# Side-chain changes in a minibinder for ribosomal protein uL29

## The starting design

The starting design is a helical minibinder of 93 residues that lies against the arginine-rich helices of its target, large ribosomal subunit protein uL29 from Bacteroidota.

Target sequence: MATKKFLELQDFSDSDLQSELETTQGQYQKLKFDHAVKGLDNPLVLREVRRDIARLQTEIRRREVANMSEEQLAKRSKIRNRRRK

Starting binder: SEEDFEVSEEAREDIAELREIVRDLAEKAREQSPALAREIEELLSEIGEDPESQPYAVGDGEIVIQVLKEYNFPFDEDEMESLIDDILENMNQ

The two are predicted to dock like this:
Amino acid sequence: MATKKFLELQDFSDSDLQSELETTQGQYQKLKFDHAVKGLDNPLVLREVRRDIARLQTEIRRREVANMSEEQLAKRSKIRNRRRK
Amino acid sequence: SEEDFEVSEEAREDIAELREIVRDLAEKAREQSPALAREIEELLSEIGEDPESQPYAVGDGEIVIQVLKEYNFPFDEDEMESLIDDILENMNQ
Repeated sequence: MATKKFLELQDFSDSDLQSELETTQGQYQKLKFDHAVKGLDNPLVLREVRRDIARLQTEIRRREVANMSEEQLAKRSKIRNRRRK
Repeated sequence: SEEDFEVSEEAREDIAELREIVRDLAEKAREQSPALAREIEELLSEIGEDPESQPYAVGDGEIVIQVLKEYNFPFDEDEMESLIDDILENMNQ
């Protein structure tokens, strides 16, 4: 499980991405609890797990955008233009 | 190459805005939930501060949202999601 970041997430199905996210979130919660109670020998694990979660969330959102209709895409371009001004 | 991941100036500005919102939430949380405030401050220190973190600022924002929901701390979820979407769009240019 810890080695999933070596795999290209592009090969994961949408359901696989969601399942991996849920698993990694559970792992993160356990590590946060262990750190608060007894401290971790290597607290960088918390950062590594947060990065894995961030990567999974970013890819999931990217796929949501890729599946948007033409109307939805026009809405997103309008939001971007508003902020870029 | 790593230059394929370079974020635009527009994305950097949106990430800075996200950091400001998260900082404000940490300040609001300090008196009511010190544990939440510490957690948010850790997340804040990672948003866009590290070159490895900038391409994943979208996911960093989603983590902040998840933490706020776990604590049932009130926030403008629609505003944060809209900003996160803008960051994503600016990275894909």

Binder helix 3 supplies much of the packing. Its Y56 rests on target A54 and R55, V58 on target T58 and R61, E62 on target Q57, and I63 on target I53 and A54, while G59 makes a backbone hydrogen bond to target T58. On binder helix 4, L83 meets target R83, and L88 meets target R61 and R62.

Salt bridges surround this packing. Binder E17 and D86 pair with target R83, E39 with target K32, E46 with target R50, D50 with target R47, D85 with target R61 and R76, and E89 with target R80.

All structures and outcomes here are computed predictions, untested by experiment. Each step makes a mutation in the best binder so far, called the baseline.

## Step 1: N92W

With N92W, predicted binding holds steady. On helix 4, N92 only grazes target R62, whereas tryptophan lies against it, and binder E49 gains a salt bridge to target R47. Aromatic rings generally suit arginine, but the added contact brings no clear benefit, so N92 stays.

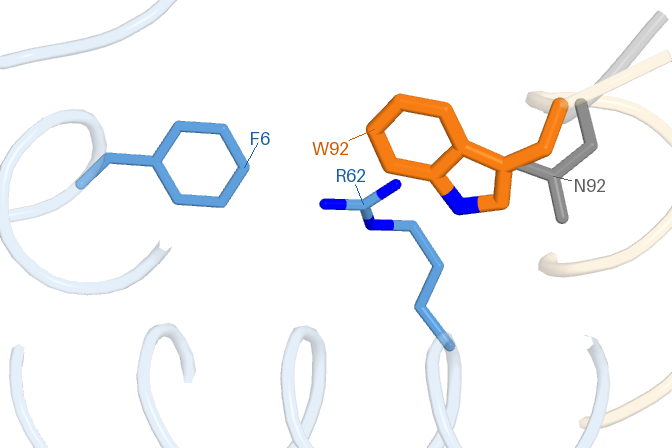
N92W near target F6 and R62, with the old binder laid onto the new pose; the old side chain is gray, the new one orange and target residues blue. Only one of the repeated predictions is pictured each time, with dashes for its possible hydrogen bonds; some don't hold up in repeat predictions, and the text doesn't count them.

## Step 2: E52Q

Modelled binding by the E52Q variant resembles that of the baseline. Neither side chain keeps a stable contact with the target from this loop position, which may be why removing the charge matters little. Binder D14 picks up a salt bridge to target R84, but the baseline is unchanged.

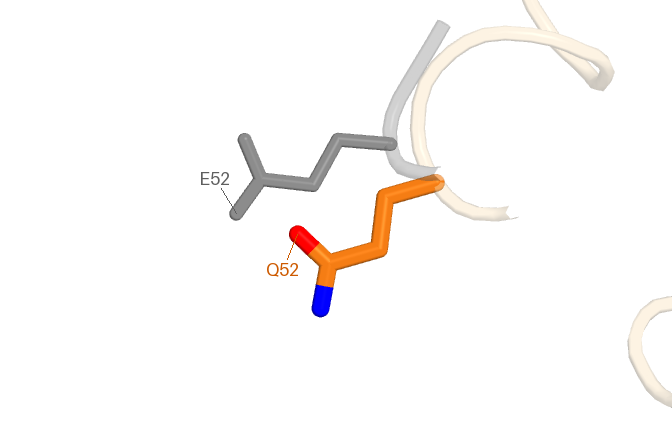
E52Q, with the old binder laid onto the new pose and no target residue close enough to draw.

## Step 3: E46D

In the model, E46D appears to leave the binder better at binding the target. On helix 2, E46 pairs with target R50, while aspartate pairs with both R47 and R50. Binder Y56 also gains packing against target T58. Aspartate is shorter by a methylene group, which plausibly holds the charge where both arginines can share it. E46D enters the baseline.

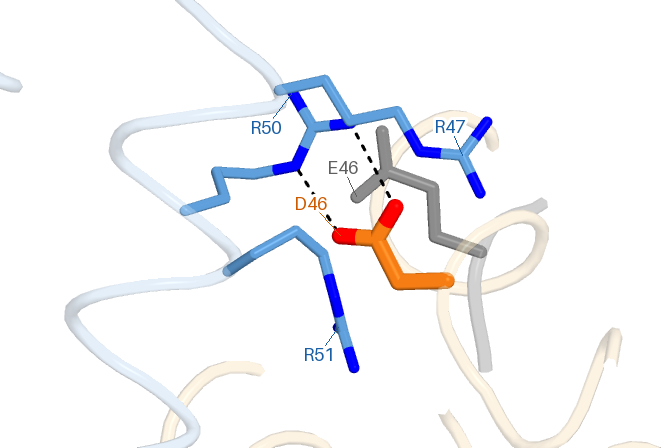
E46D with target R47, R50 and R51.

## Step 4: Y56M

Predicted binding under Y56M is preserved. On helix 3, tyrosine covers target A54, R55 and T58, and methionine shifts to target R51 and R55. A flexible nonpolar chain can lie along the hydrocarbon stems of arginines, apparently about as usefully as the ring packs here. Y56 is retained.

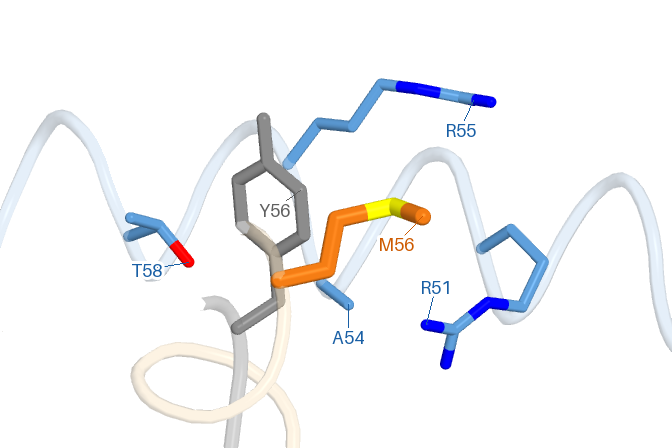
Y56M with target R51, A54, R55 and T58.

## Step 5: L83E

With L83E, binding stays level, according to the model. This helix 4 position trades packing against target R83 for a salt bridge to target R82, while binder E17 loses its bridge to target R83. The gain and losses may cancel, and the baseline keeps leucine.

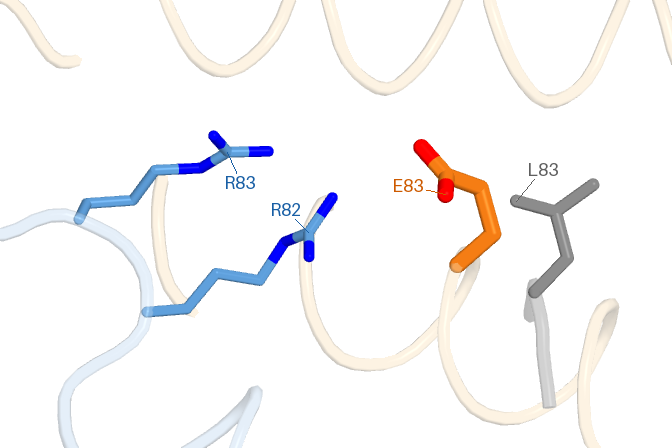
L83E with target R82 and R83.

## Step 6: Q66L

Predicted binding by the Q66L variant falls far behind that of the baseline. Q66, on helix 3, hydrogen-bonds to target Q25, which a leucine side chain cannot do. The variant cannot be placed reliably on the target, so the loss of that polar contact is only a possible cause. Q66 stays.

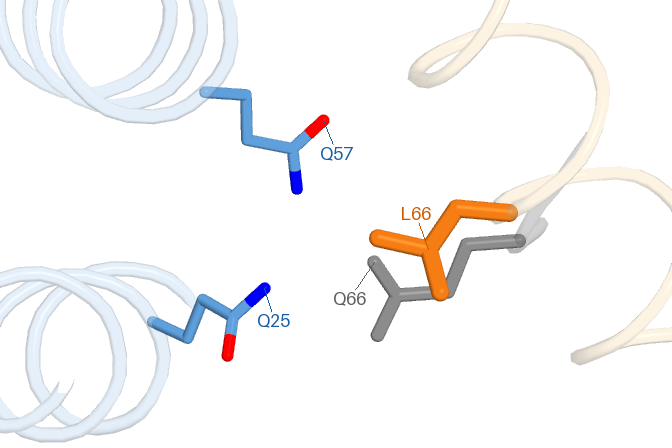
Q66L laid onto the earlier design's pose, with target Q25 and Q57.

## Step 7: D46A

In the model, D46A appears to make the binder worse at binding the target. The salt bridges to target R47 and R50 disappear, and alanine makes no lasting contact in their place. Elsewhere, binder Y56 leaves target T58 to pack against R51 and hydrogen-bond to R55. Binder V58 loses its packing with target R61, as does binder L88 with target V65.

Taken with step 3, this suggests that both the negative charge and its placement matter at position 46. The baseline keeps aspartate.

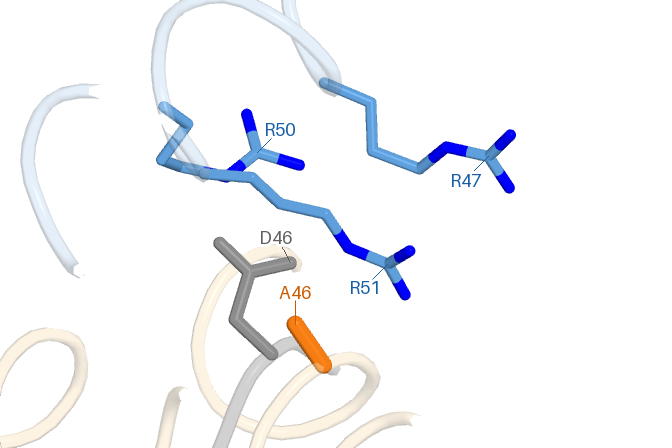
D46A with target R47, R50 and R51.

## Step 8: D14W

Computed binding under D14W is maintained. On helix 1, D14 just brushes target R83, while tryptophan settles against target R84. Binder F5 gains contact with target A2, and binder E89 loses a salt bridge to target R76. As in step 1, a large ring on an arginine yields no net advantage, and the mutation is set aside.

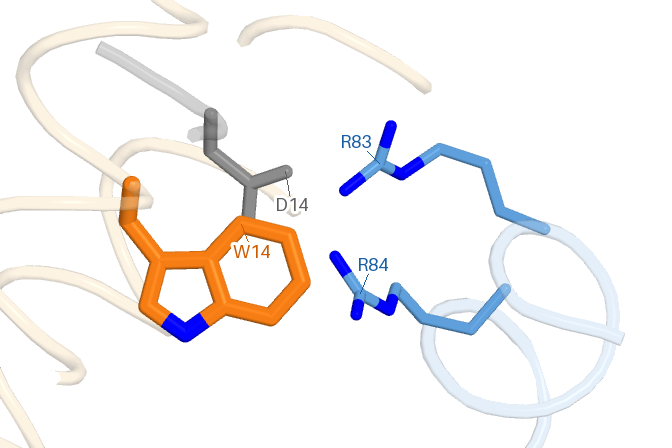
D14W with target R83 and R84.

## Step 9: E62I

With E62I, predicted binding rises. E62, on helix 3, packs against target Q57, and isoleucine keeps that contact while also reaching target R61. Binder Q66 switches its hydrogen bond from target Q25 to Q57.

Removing an acid beside so basic a target may seem surprising, but this glutamate forms no salt bridge with it. The position probably serves for packing, which a branched nonpolar side chain can provide without the cost of stripping water from a charge. E62I joins the baseline.

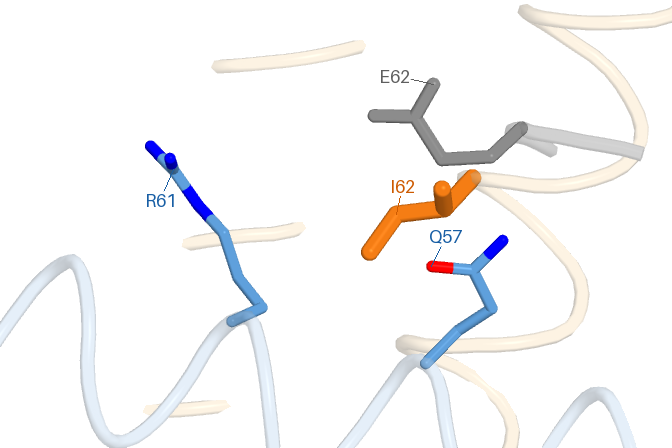
E62I with target Q57 and R61.

## Step 10: G59Y

Modelled binding by the G59Y variant trails that of the baseline by a wide margin. G59 brings helix 3 close enough for a backbone hydrogen bond to target T58. With tyrosine, no trustworthy bound arrangement emerges. A likely reason is that the ring has no room where the helices approach so closely. Glycine is retained.

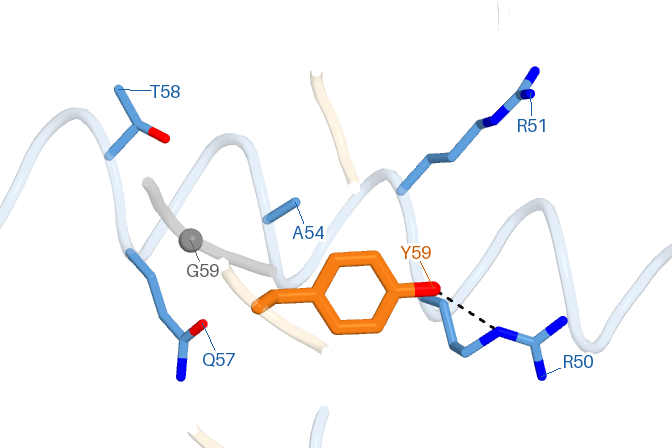
G59Y with target R50, R51, A54, Q57 and T58.

## Step 11: P55L

In the model, P55L appears to leave binding no better or worse. Proline and leucine alike only skim target T58 from helix 3, so the larger side chain seems to add little packing. Binder E52 gains a salt bridge to target R55, but the baseline stands.

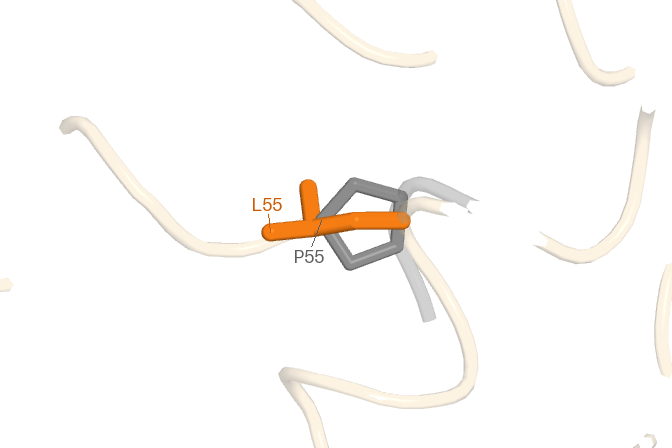
P55L, with no target residue near enough to draw.

## Step 12: L83Y

Predicted binding under L83Y is essentially unchanged. Tyrosine rests on target R83 as leucine does, and binder E17 again loses its bridge to that arginine. With step 5, this suggests that position 83 tolerates quite different chemistries. L83 stays.

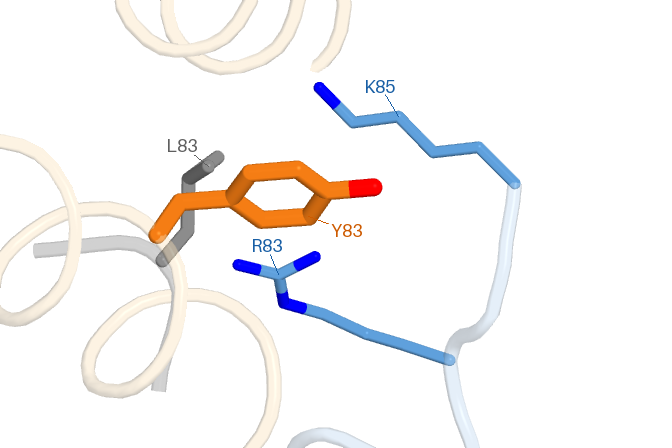
L83Y with target R83 and K85.

## Step 13: I63M

With I63M, binding improves, according to the model. Isoleucine on helix 3 contacts target I53 and A54, and methionine keeps both while extending to target R50. Binder P55 also gains packing against target F6. The longer, unbranched chain probably follows this nonpolar patch out to the arginine's stem. I63M is carried forward.

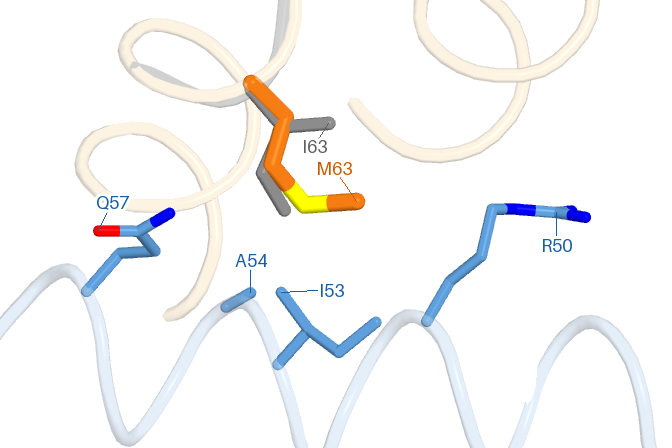
I63M with target R50, I53, A54 and Q57.

## Step 14: M63F

Predicted binding by the M63F variant falls short of the baseline. Phenylalanine keeps target I53 and reaches Y28 but gives up R50 and A54, and binder D46 loses its bridge to target R47. Isoleucine, methionine and phenylalanine are all hydrophobic, so shape is the likely difference, with the rigid ring fitting less well than methionine. M63 remains.

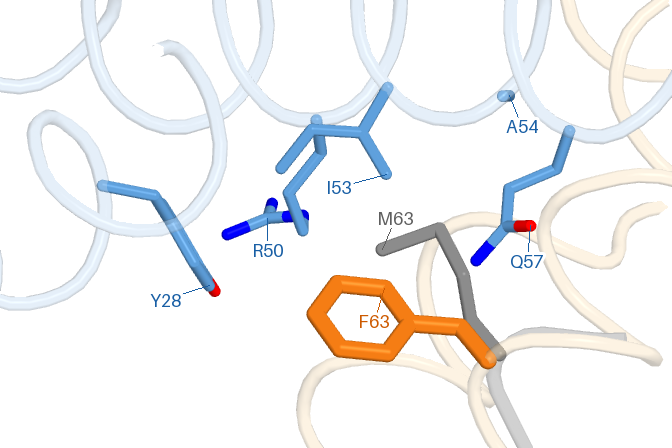
M63F with target Y28, R50, I53, A54 and Q57.

## Step 15: E52Y

In the model, E52Y appears neither to help nor to harm binding. The loop glutamate now makes glancing contact with target R51, and tyrosine does no more. The ring seems to find little surface to cover, and it is not adopted.

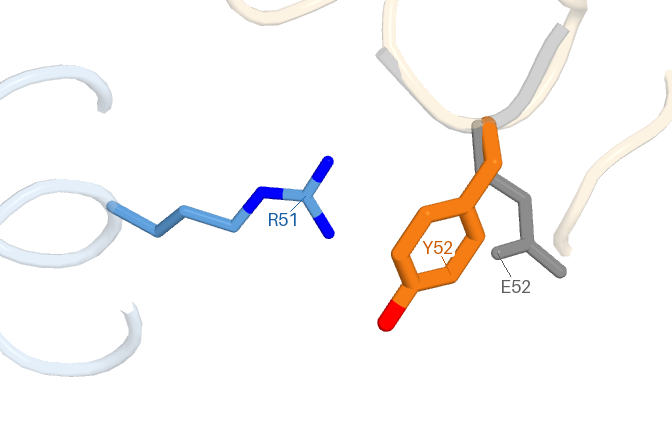
E52Y with target R51.

## Step 16: E52Q

Computed binding under E52Q, this time made in the updated baseline, is preserved. A marginal contact with target R51 becomes a backbone hydrogen bond, with no evident benefit. In agreement with steps 2 and 15, the charge here appears dispensable. The baseline keeps E52.

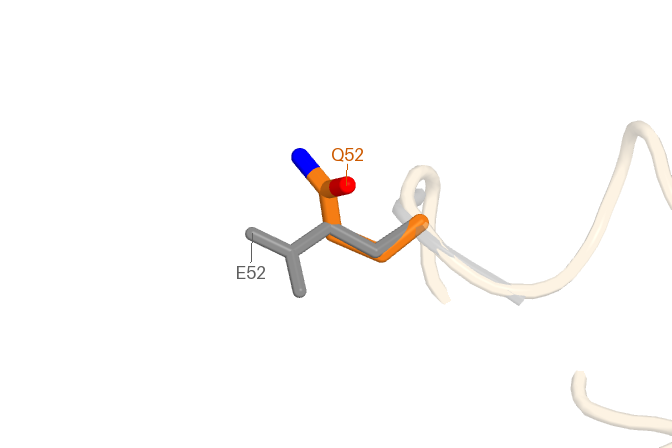
E52Q, with no target residue close enough to be shown.

## The final design: E46D/E62I/I63M

The best design of the series is E46D/E62I/I63M. Its predicted binding is far better than that of the start, and its interface is modelled with confidence.

Final binder: SEEDFEVSEEAREDIAELREIVRDLAEKAREQSPALAREIEELLSDIGEDPESQPYAVGDGIMVIQVLKEYNFPFDEDEMESLIDDILENMNQ

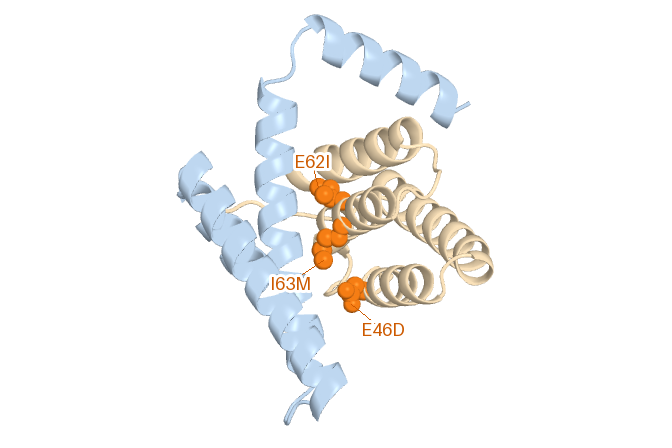
The final complex, with the target pale blue, the binder pale orange and the side chains changed by E46D/E62I/I63M as orange spheres.

## What this target wants from a binder

The predictions favor a closely packed helix 3 bordered by acidic side chains. On that helix they favor isoleucine at 62, against target Q57 and R61, and flexible methionine at 63, across target R50, I53 and A54. They also favor keeping glycine at 59, beside target T58, and a hydrogen-bonding glutamine at 66, although only one alternative is tried at each. Position 56 packs about equally well as tyrosine or methionine.

On helix 2, aspartate at 46 is preferred, pairing with target R47 and R50. Binder E39, E81, D85, D86 and E89 also form salt bridges in the final model, and V58 and L88 add packing, but none of these is tested by mutation.

The changes tried at binder positions 14, 52, 55, 83 and 92 make little predicted difference, even when they add a contact. The predictions argue against alanine at 46 and a rigid aromatic ring at 63, and most strongly against bulky tyrosine at 59 and nonpolar leucine at 66.